# Binder variants against nucleoid-associated protein SSA_0326

Target, nucleoid-associated protein SSA_0326: MMNMQSMMKQAQKLQKQMEKGQAELAATEFTGKSAQDLVVAKLTGDKKVVSIDFNPAVVDPEDLETLSEMTAQALNHALAQIDDATQKKMGAFAGKLPF

Starting minibinder: DKLEEAIAVLEDLVRREVEAGSDPDVVKFLKLILRLVPLVNAIASMGGPGGVRAVRRLAAAIAQSAKNGLEENGKLSDEIRSKLEEAISILRSN

Folding the sequences together gives this model.
């Protein structure tokens, strides 16, 4: 059994851990890749795009559809990783509930 | 959205307990619980659909743990119980 003072201290500790976790997630870089790595996108956890790198093989003025598809694949791959990391971070906080 | 609804329920609870002159330790604890909510909301905005569900589960777990801790300390009035259960129900709804 945890008394009121201990519960308040643990709530404050959780608040600090969540603040730190949010900042860490937002600063983390996630790399998304298309098939064959033709497009590589880097995003931070707050969904800001850091870079998009194209292999010259995907750059063809006569085939913009493939360029668009590979770019979307790379971006969505990074976004899925961000979603997974967010879920894991929230699960870790839930496991730290002291009361 | 449901996170915002649960926030409003918890804000109303804190306001009512302050106005009633309730146990200062209980009021302080509920205010600390409520301070976690903007952080949950900020993290929800970073995630996709899976992250939003995980954030709602965390918020519900925090509210449930707060209810359990208050009960174990003999501090869970009918009013506090009702509001915490309402917030938890909102957060766990589909």
């Amino acid at each position: 059994m945890m008394n009121m003072q201990s519960m308040m201290k643990q709530a404050q500790k959780l608040q600090k851990q969540m603040e730190k976790g949010q900042a860490e997630l937002a600063a983390t870089e996630f790399t998304g890749k298309s098939a064959q790595d033709l497009v590589v996108a880097k995003l931070t956890g707050d969904k800001k795009v850091v870079s998009i790198d194209f292999n010259p093989a995907v750059v063809d003025p006569e085939d913009l559809e493939t360029l668009s598809e590979m770019t979307a694949q790379a971006l969505n791959h990074a976004l899925a990783q961000i979603d997974d990391a967010t879920q894991k971070k929230m699960g870790a906080f839930a496991g730290k509930l002291p009361f | 959205d449901k996170l915002e609804e649960a926030i409003a329920v918890l804000e109303d609870l804190v306001r009512r307990e302050v106005e009633a002159g309730s146990d200062p330790d209980v009021v302080k604890f509920l205010k600390l619980i409520l301070r976690l909510v903007p952080l949950v909301n900020a993290i929800a905005s970073m995630g996709g659909p899976g992250g939003v569900r995980a954030v709602r589960r965390l918020a519900a777990a925090i509210a449930q743990s707060a209810k359990n801790g208050l009960e174990e300390n003999g501090k869970l009035s009918d009013e506090i119980r009702s509001k915490l259960e309402e917030a938890i129900s909102i957060l766990r709804s589909n």

All structures and binding outcomes described here were predicted by computation, and none was measured.

## Helix 2 and the target's N-terminal region

L36T shortened binder Leu36, which rested against target Leu14 and Gln15. The variant came out about level with the starting design in the prediction and was not kept. Thr36 met target Met18 instead, which may have offset the lost contacts.

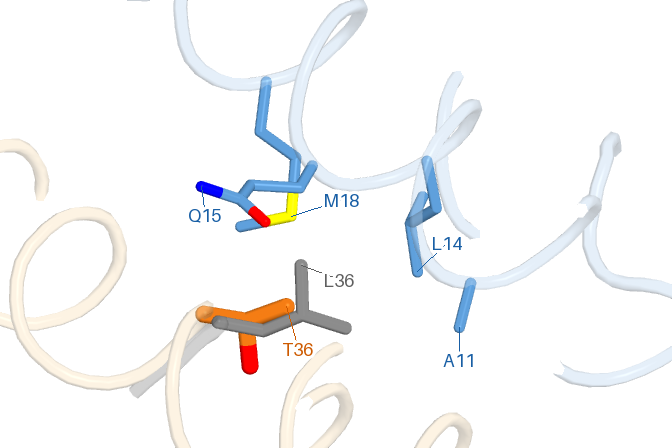
L36T, with the old side chain gray, the new one orange, and target Ala11, Leu14, Gln15 and Met18 blue. Each close-up shows one of several predicted models, with close polar atoms joined by dashes; only those that persist from model to model count as bonds in the text.

L32Y and R35Y were made together. Binder Leu32 lay against target Met8, Ala11 and Gln12, while Arg35 only grazed Gln15. The result was a poorer predicted binder and was dropped. Tyr32 kept the leucine's partners and added target Gln15, whereas Tyr35 had no lasting contact. Bulky rings may have fitted this surface less well, but neither change was tested alone.

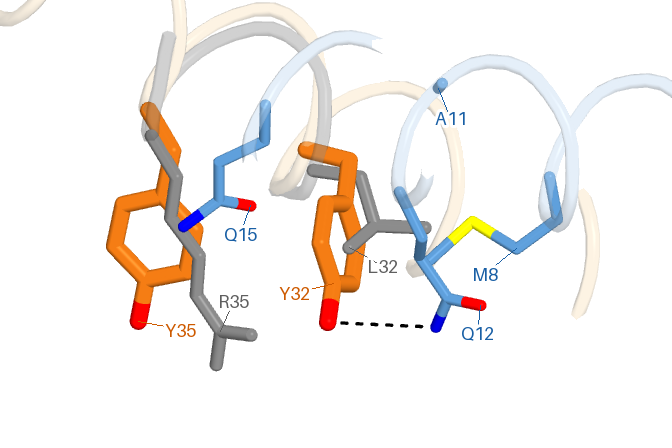
L32Y and R35Y beside target Met8, Ala11, Gln12 and Gln15.

F29R replaced binder Phe29, whose ring sat among target Met4, Met7 and Met8. This variant fell far behind the starting design in the prediction. It could not be placed reliably on the target, so its contacts were unknown. Burying a charge among methionines was probably costly.

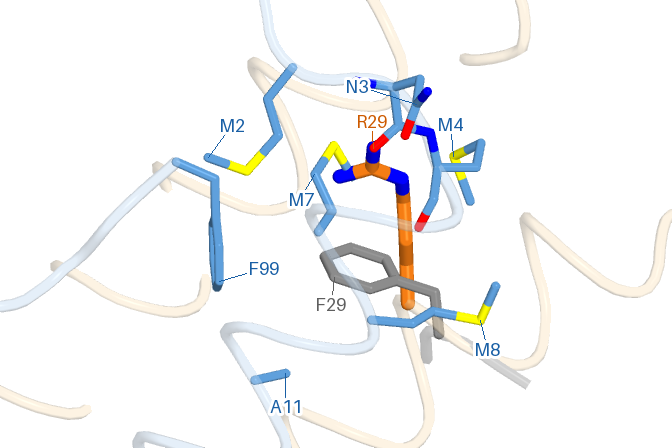
F29R laid onto the earlier design's pose, near target Met4, Met7, Met8 and Phe99.

## Helices 2 and 3 near target Phe99, Met18 and Met90

S65A removed the hydroxyl from binder Ser65, a helix 3 residue touching target Phe99. Predicted binding hardly moved, and the serine stayed. Ala65 also touched Phe99, suggesting that the hydroxyl was dispensable.

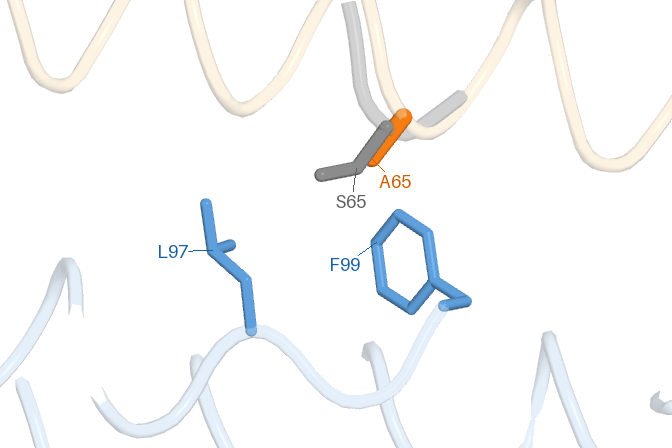
S65A with target Leu97 and Phe99.

P38Q and V40A both altered helix 2, where binder Pro38 had no consistent target partner and Val40 leaned on target Met18. The pair came out far ahead in the prediction and became the best design so far. Gln38 also lacked a steady partner, Ala40 only brushed Met18, and binder Leu36 gained target Ala11. These contacts did not readily explain so large a gain. Proline lacks the backbone NH needed for helical hydrogen bonding, so replacing it may have steadied the helix, but the pair's effects were not separated.

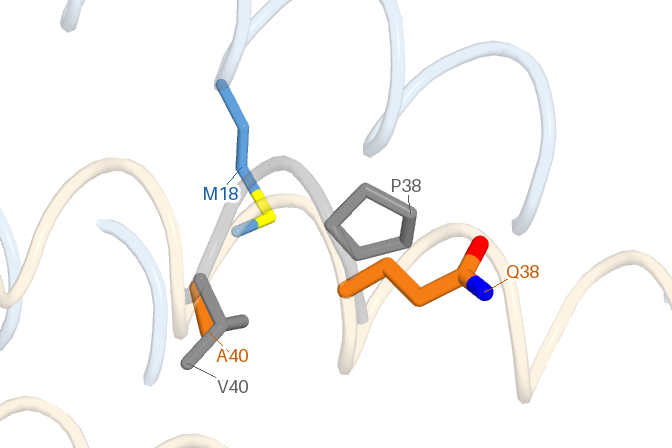
V40A and P38Q with target Met18.

On that background, V55G removed the side chain of binder Val55, which pressed against target Met90 from helix 3. This gave a better predicted binder, and the change was carried forward with P38Q and V40A. Gly55 scarcely reached Met90, but binder Ile43 gained target Phe93, and binder Asn73 added a hydrogen bond to the backbone of target Met4. Glycine usually weakens a helix, but here the extra room may have let the target settle more closely.

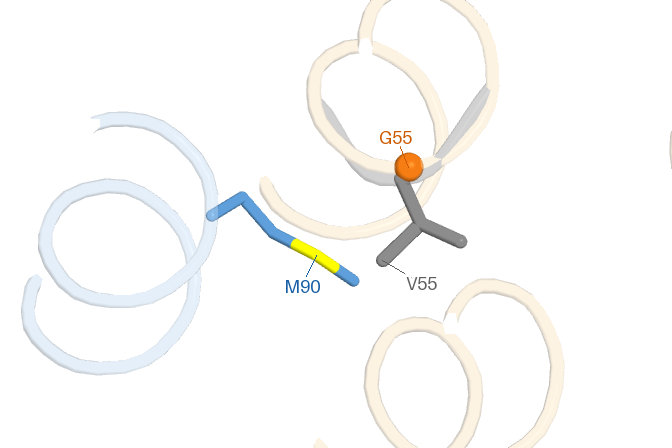
V55G with target Met90.

A42L enlarged binder Ala42, a helix 2 residue just within reach of target Gln22. The prediction was much the same as for the best design so far, and alanine was retained. Leu42 made fuller contact with Gln22, as did binder Met46. Covering this polar side chain with hydrophobic groups apparently offered little.

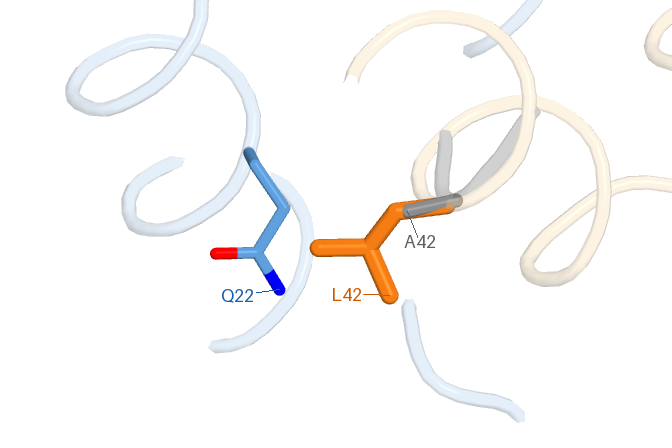
A42L with target Gln22.

A40I put a branched side chain back at binder position 40, where alanine lightly touched target Met18 and Met90. The variant was neither a better nor a poorer predicted binder, so Ala40 stayed. Ile40 rested on both methionines, while binder Leu36 traded target Ala11 for Met18. This tolerance for isoleucine argued against simple relief of crowding at position 40 as the reason for the earlier paired gain.

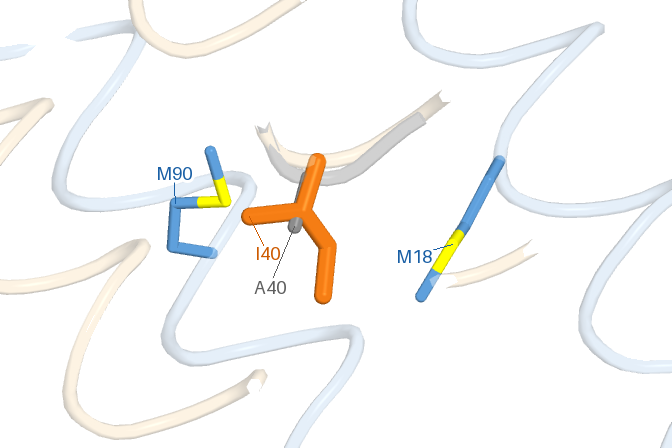
A40I with target Met18 and Met90.

## Along the helical faces, from target Met4 to Phe93

D25I replaced binder Asp25, near the start of helix 2, which hydrogen-bonded to target Gln5 and touched Met8. It drew level with the best design so far in the prediction and was not adopted. Ile25 lay against target Met4 instead, while binder Leu36 lost target Ala11 and binder Glu72 lost target Met1. The new hydrophobic contact may have balanced the losses.

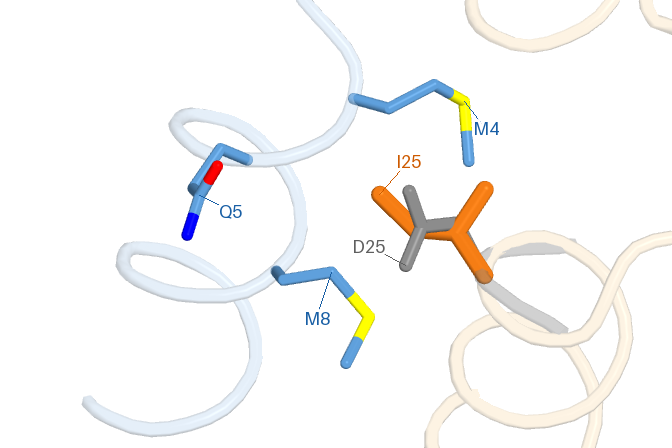
D25I with target Met4, Gln5 and Met8.

P49Q and L70F changed opposite ends of helix 3. Binder Pro49 skimmed target Asp83, and Leu70 sat against target Met4. Predicted binding was essentially unchanged, and neither change was kept. Gln49 remained marginal to Asp83 and Phe70 still met Met4, so the larger ring seemed only to do the leucine's job.

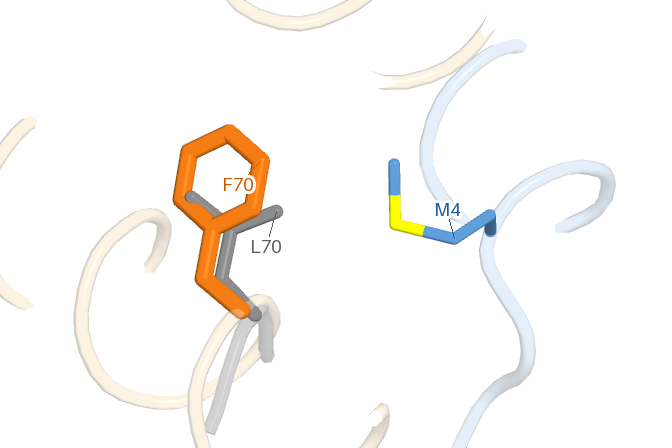
L70F with target Met4.

L39V was paired with L58E. Binder Leu39, on helix 2, spanned target Gln15, Met18 and Glu19, while Leu58, on helix 3, contacted target Phe93 and Ala94. The variant came out about even in the prediction, and both leucines stayed. Val39 held Met18 and Glu19 but lost Gln15, and Glu58 lay along target Met90 and Phe93. Binder Met46 and Ser65 gained target Gly45 and Leu97, respectively, while binder Ile33 and Ile43 lost target Phe99 and Phe93. The interface may have absorbed the changes by shifting, with glutamate's methylene groups supplying some nonpolar contact.

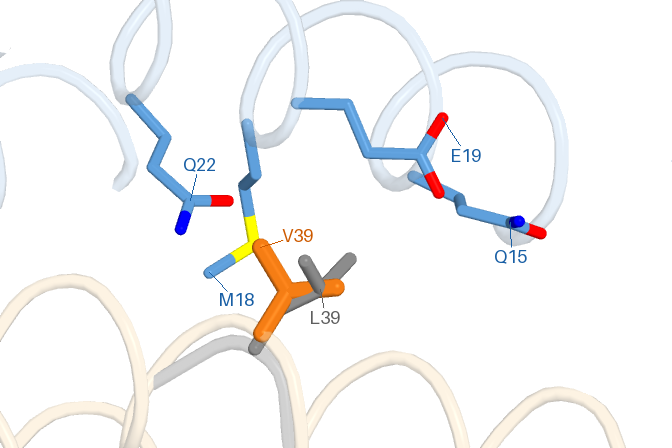
L39V with target Gln15, Met18, Glu19 and Gln22.

## The glycine-rich turn at target Asp83

G47L added a side chain to binder Gly47, in the loop between helices 2 and 3, whose backbone hydrogen-bonded to target Lys47. The variant was a far poorer predicted binder than the best design so far and was discarded. Leu47 reached target Thr86, but the bond to Lys47 disappeared, as did the backbone bonds from binder Gly50 and Gly51 to target Asp83. The turn probably depended on a backbone shape or close fit that glycine allowed and leucine did not.

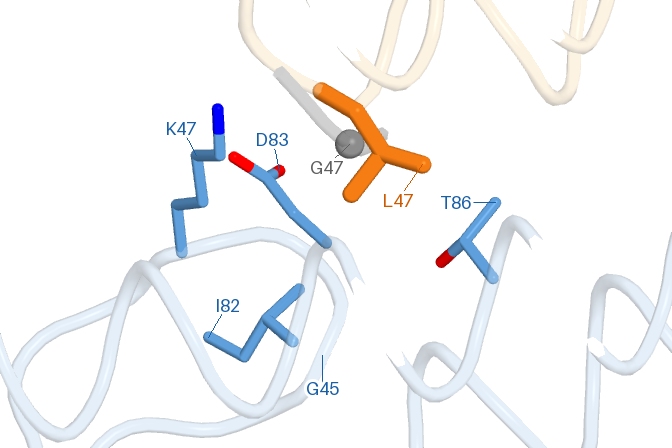
G47L with target Gly45, Lys47, Ile82, Asp83 and Thr86.

G50H changed binder Gly50, at the start of helix 3, whose backbone bonded to target Asp83. The prediction showed no clear difference, and glycine was kept. His50 preserved the bond and added contact with target Asp83 and Gln87, suggesting that the backbone mattered more here than the side chain.

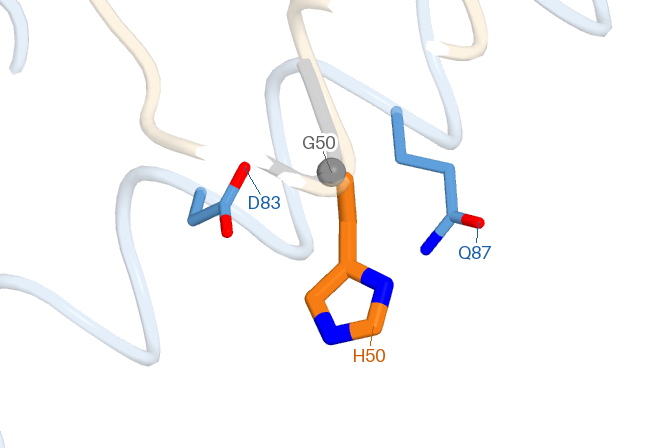
G50H with target Asp83 and Gln87.

G51A added a methyl group to binder Gly51, another backbone partner of target Asp83. It came out neither ahead nor behind in the prediction and was not carried forward. Ala51 held the hydrogen bond and touched target Thr86, so there appeared to be room for a small side chain.

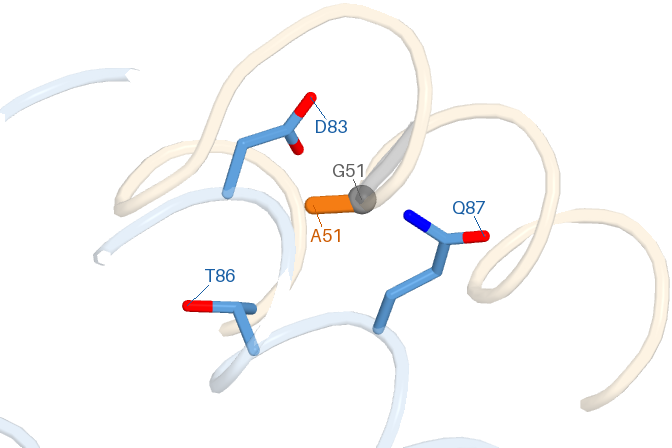
G51A with target Asp83, Thr86 and Gln87.

## The target's N-terminal methionines

F29L and L70I were combined. In the best design so far, binder Phe29 contacted target Met4, Met7, Met8 and Phe99, and binder Leu70 touched Met4. The variant was a comparable predicted binder and was not adopted. Leu29 kept the methionines but not Phe99, and Ile70 only grazed target Met7. Binder Asp25 and Val26 gained target Met4, and binder Leu58 gained target Met18. Meanwhile, binder Ile33 lost Phe99 and binder Asn73 lost its bond to the Met4 backbone. Set beside F29R, this suggested that position 29 needed hydrophobicity more than an aromatic ring.

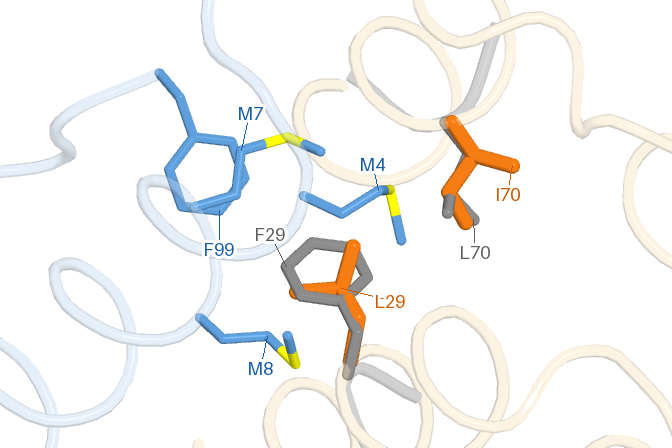
F29L and L70I with target Met4, Met7, Met8 and Phe99.

D25M put a flexible nonpolar chain in place of binder Asp25, the partner of target Gln5 and Met8. Predicted binding stayed about the same, and aspartate remained. Like isoleucine, Met25 turned to target Met4, so polar and hydrophobic contacts seemed interchangeable at this position.

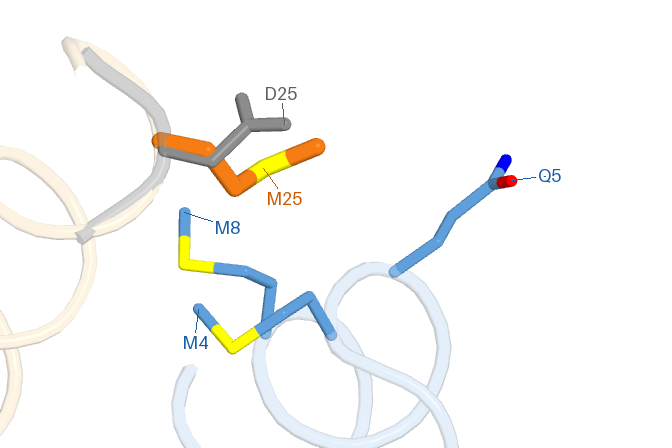
D25M with target Met4, Gln5 and Met8.

## The whole interface

The best design overall carried P38Q, V40A and V55G. It came out far ahead of the starting design in the prediction, with a confidently modelled interface.

Final sequence: DKLEEAIAVLEDLVRREVEAGSDPDVVKFLKLILRLVQLANAIASMGGPGGVRAGRRLAAAIAQSAKNGLEENGKLSDEIRSKLEEAISILRSN

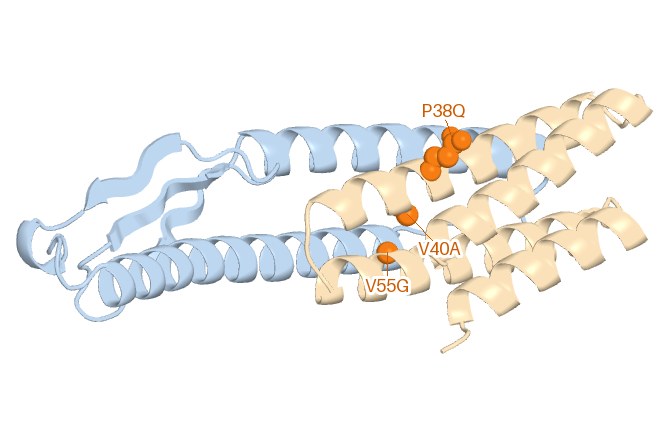
The final complex, with the target pale blue, the binder pale orange, and the side chains that differ from the start as orange spheres.

The predictions favored a hydrophobic helical face against this methionine-rich target. On helix 2, binder Phe29 and Leu32 covered the region around target Met8, while Leu36, Leu39, Ile43 and Met46 followed the target helix through Met18 to Leu25. On helix 3, binder Ala54, Leu58 and Ile62 met target Met90, Phe93 and Leu97, and binder Asn73 bonded to the target's N-terminal backbone. This face tolerated some variation, including threonine at 36 and, in a paired change, glutamate at 58.

They also favored glycine at binder position 47, with the backbones of positions 48, 50 and 51 bonded to target Asp83, along with glycine over valine at 55 and the combination of Gln38 and Ala40 over Pro38 and Val40. Extra bulk at binder positions 40, 42, 50 or 51 brought no predicted benefit. The changes to avoid, according to the predictions, were arginine at 29, leucine at 47, and tyrosines at 32 and 35 together.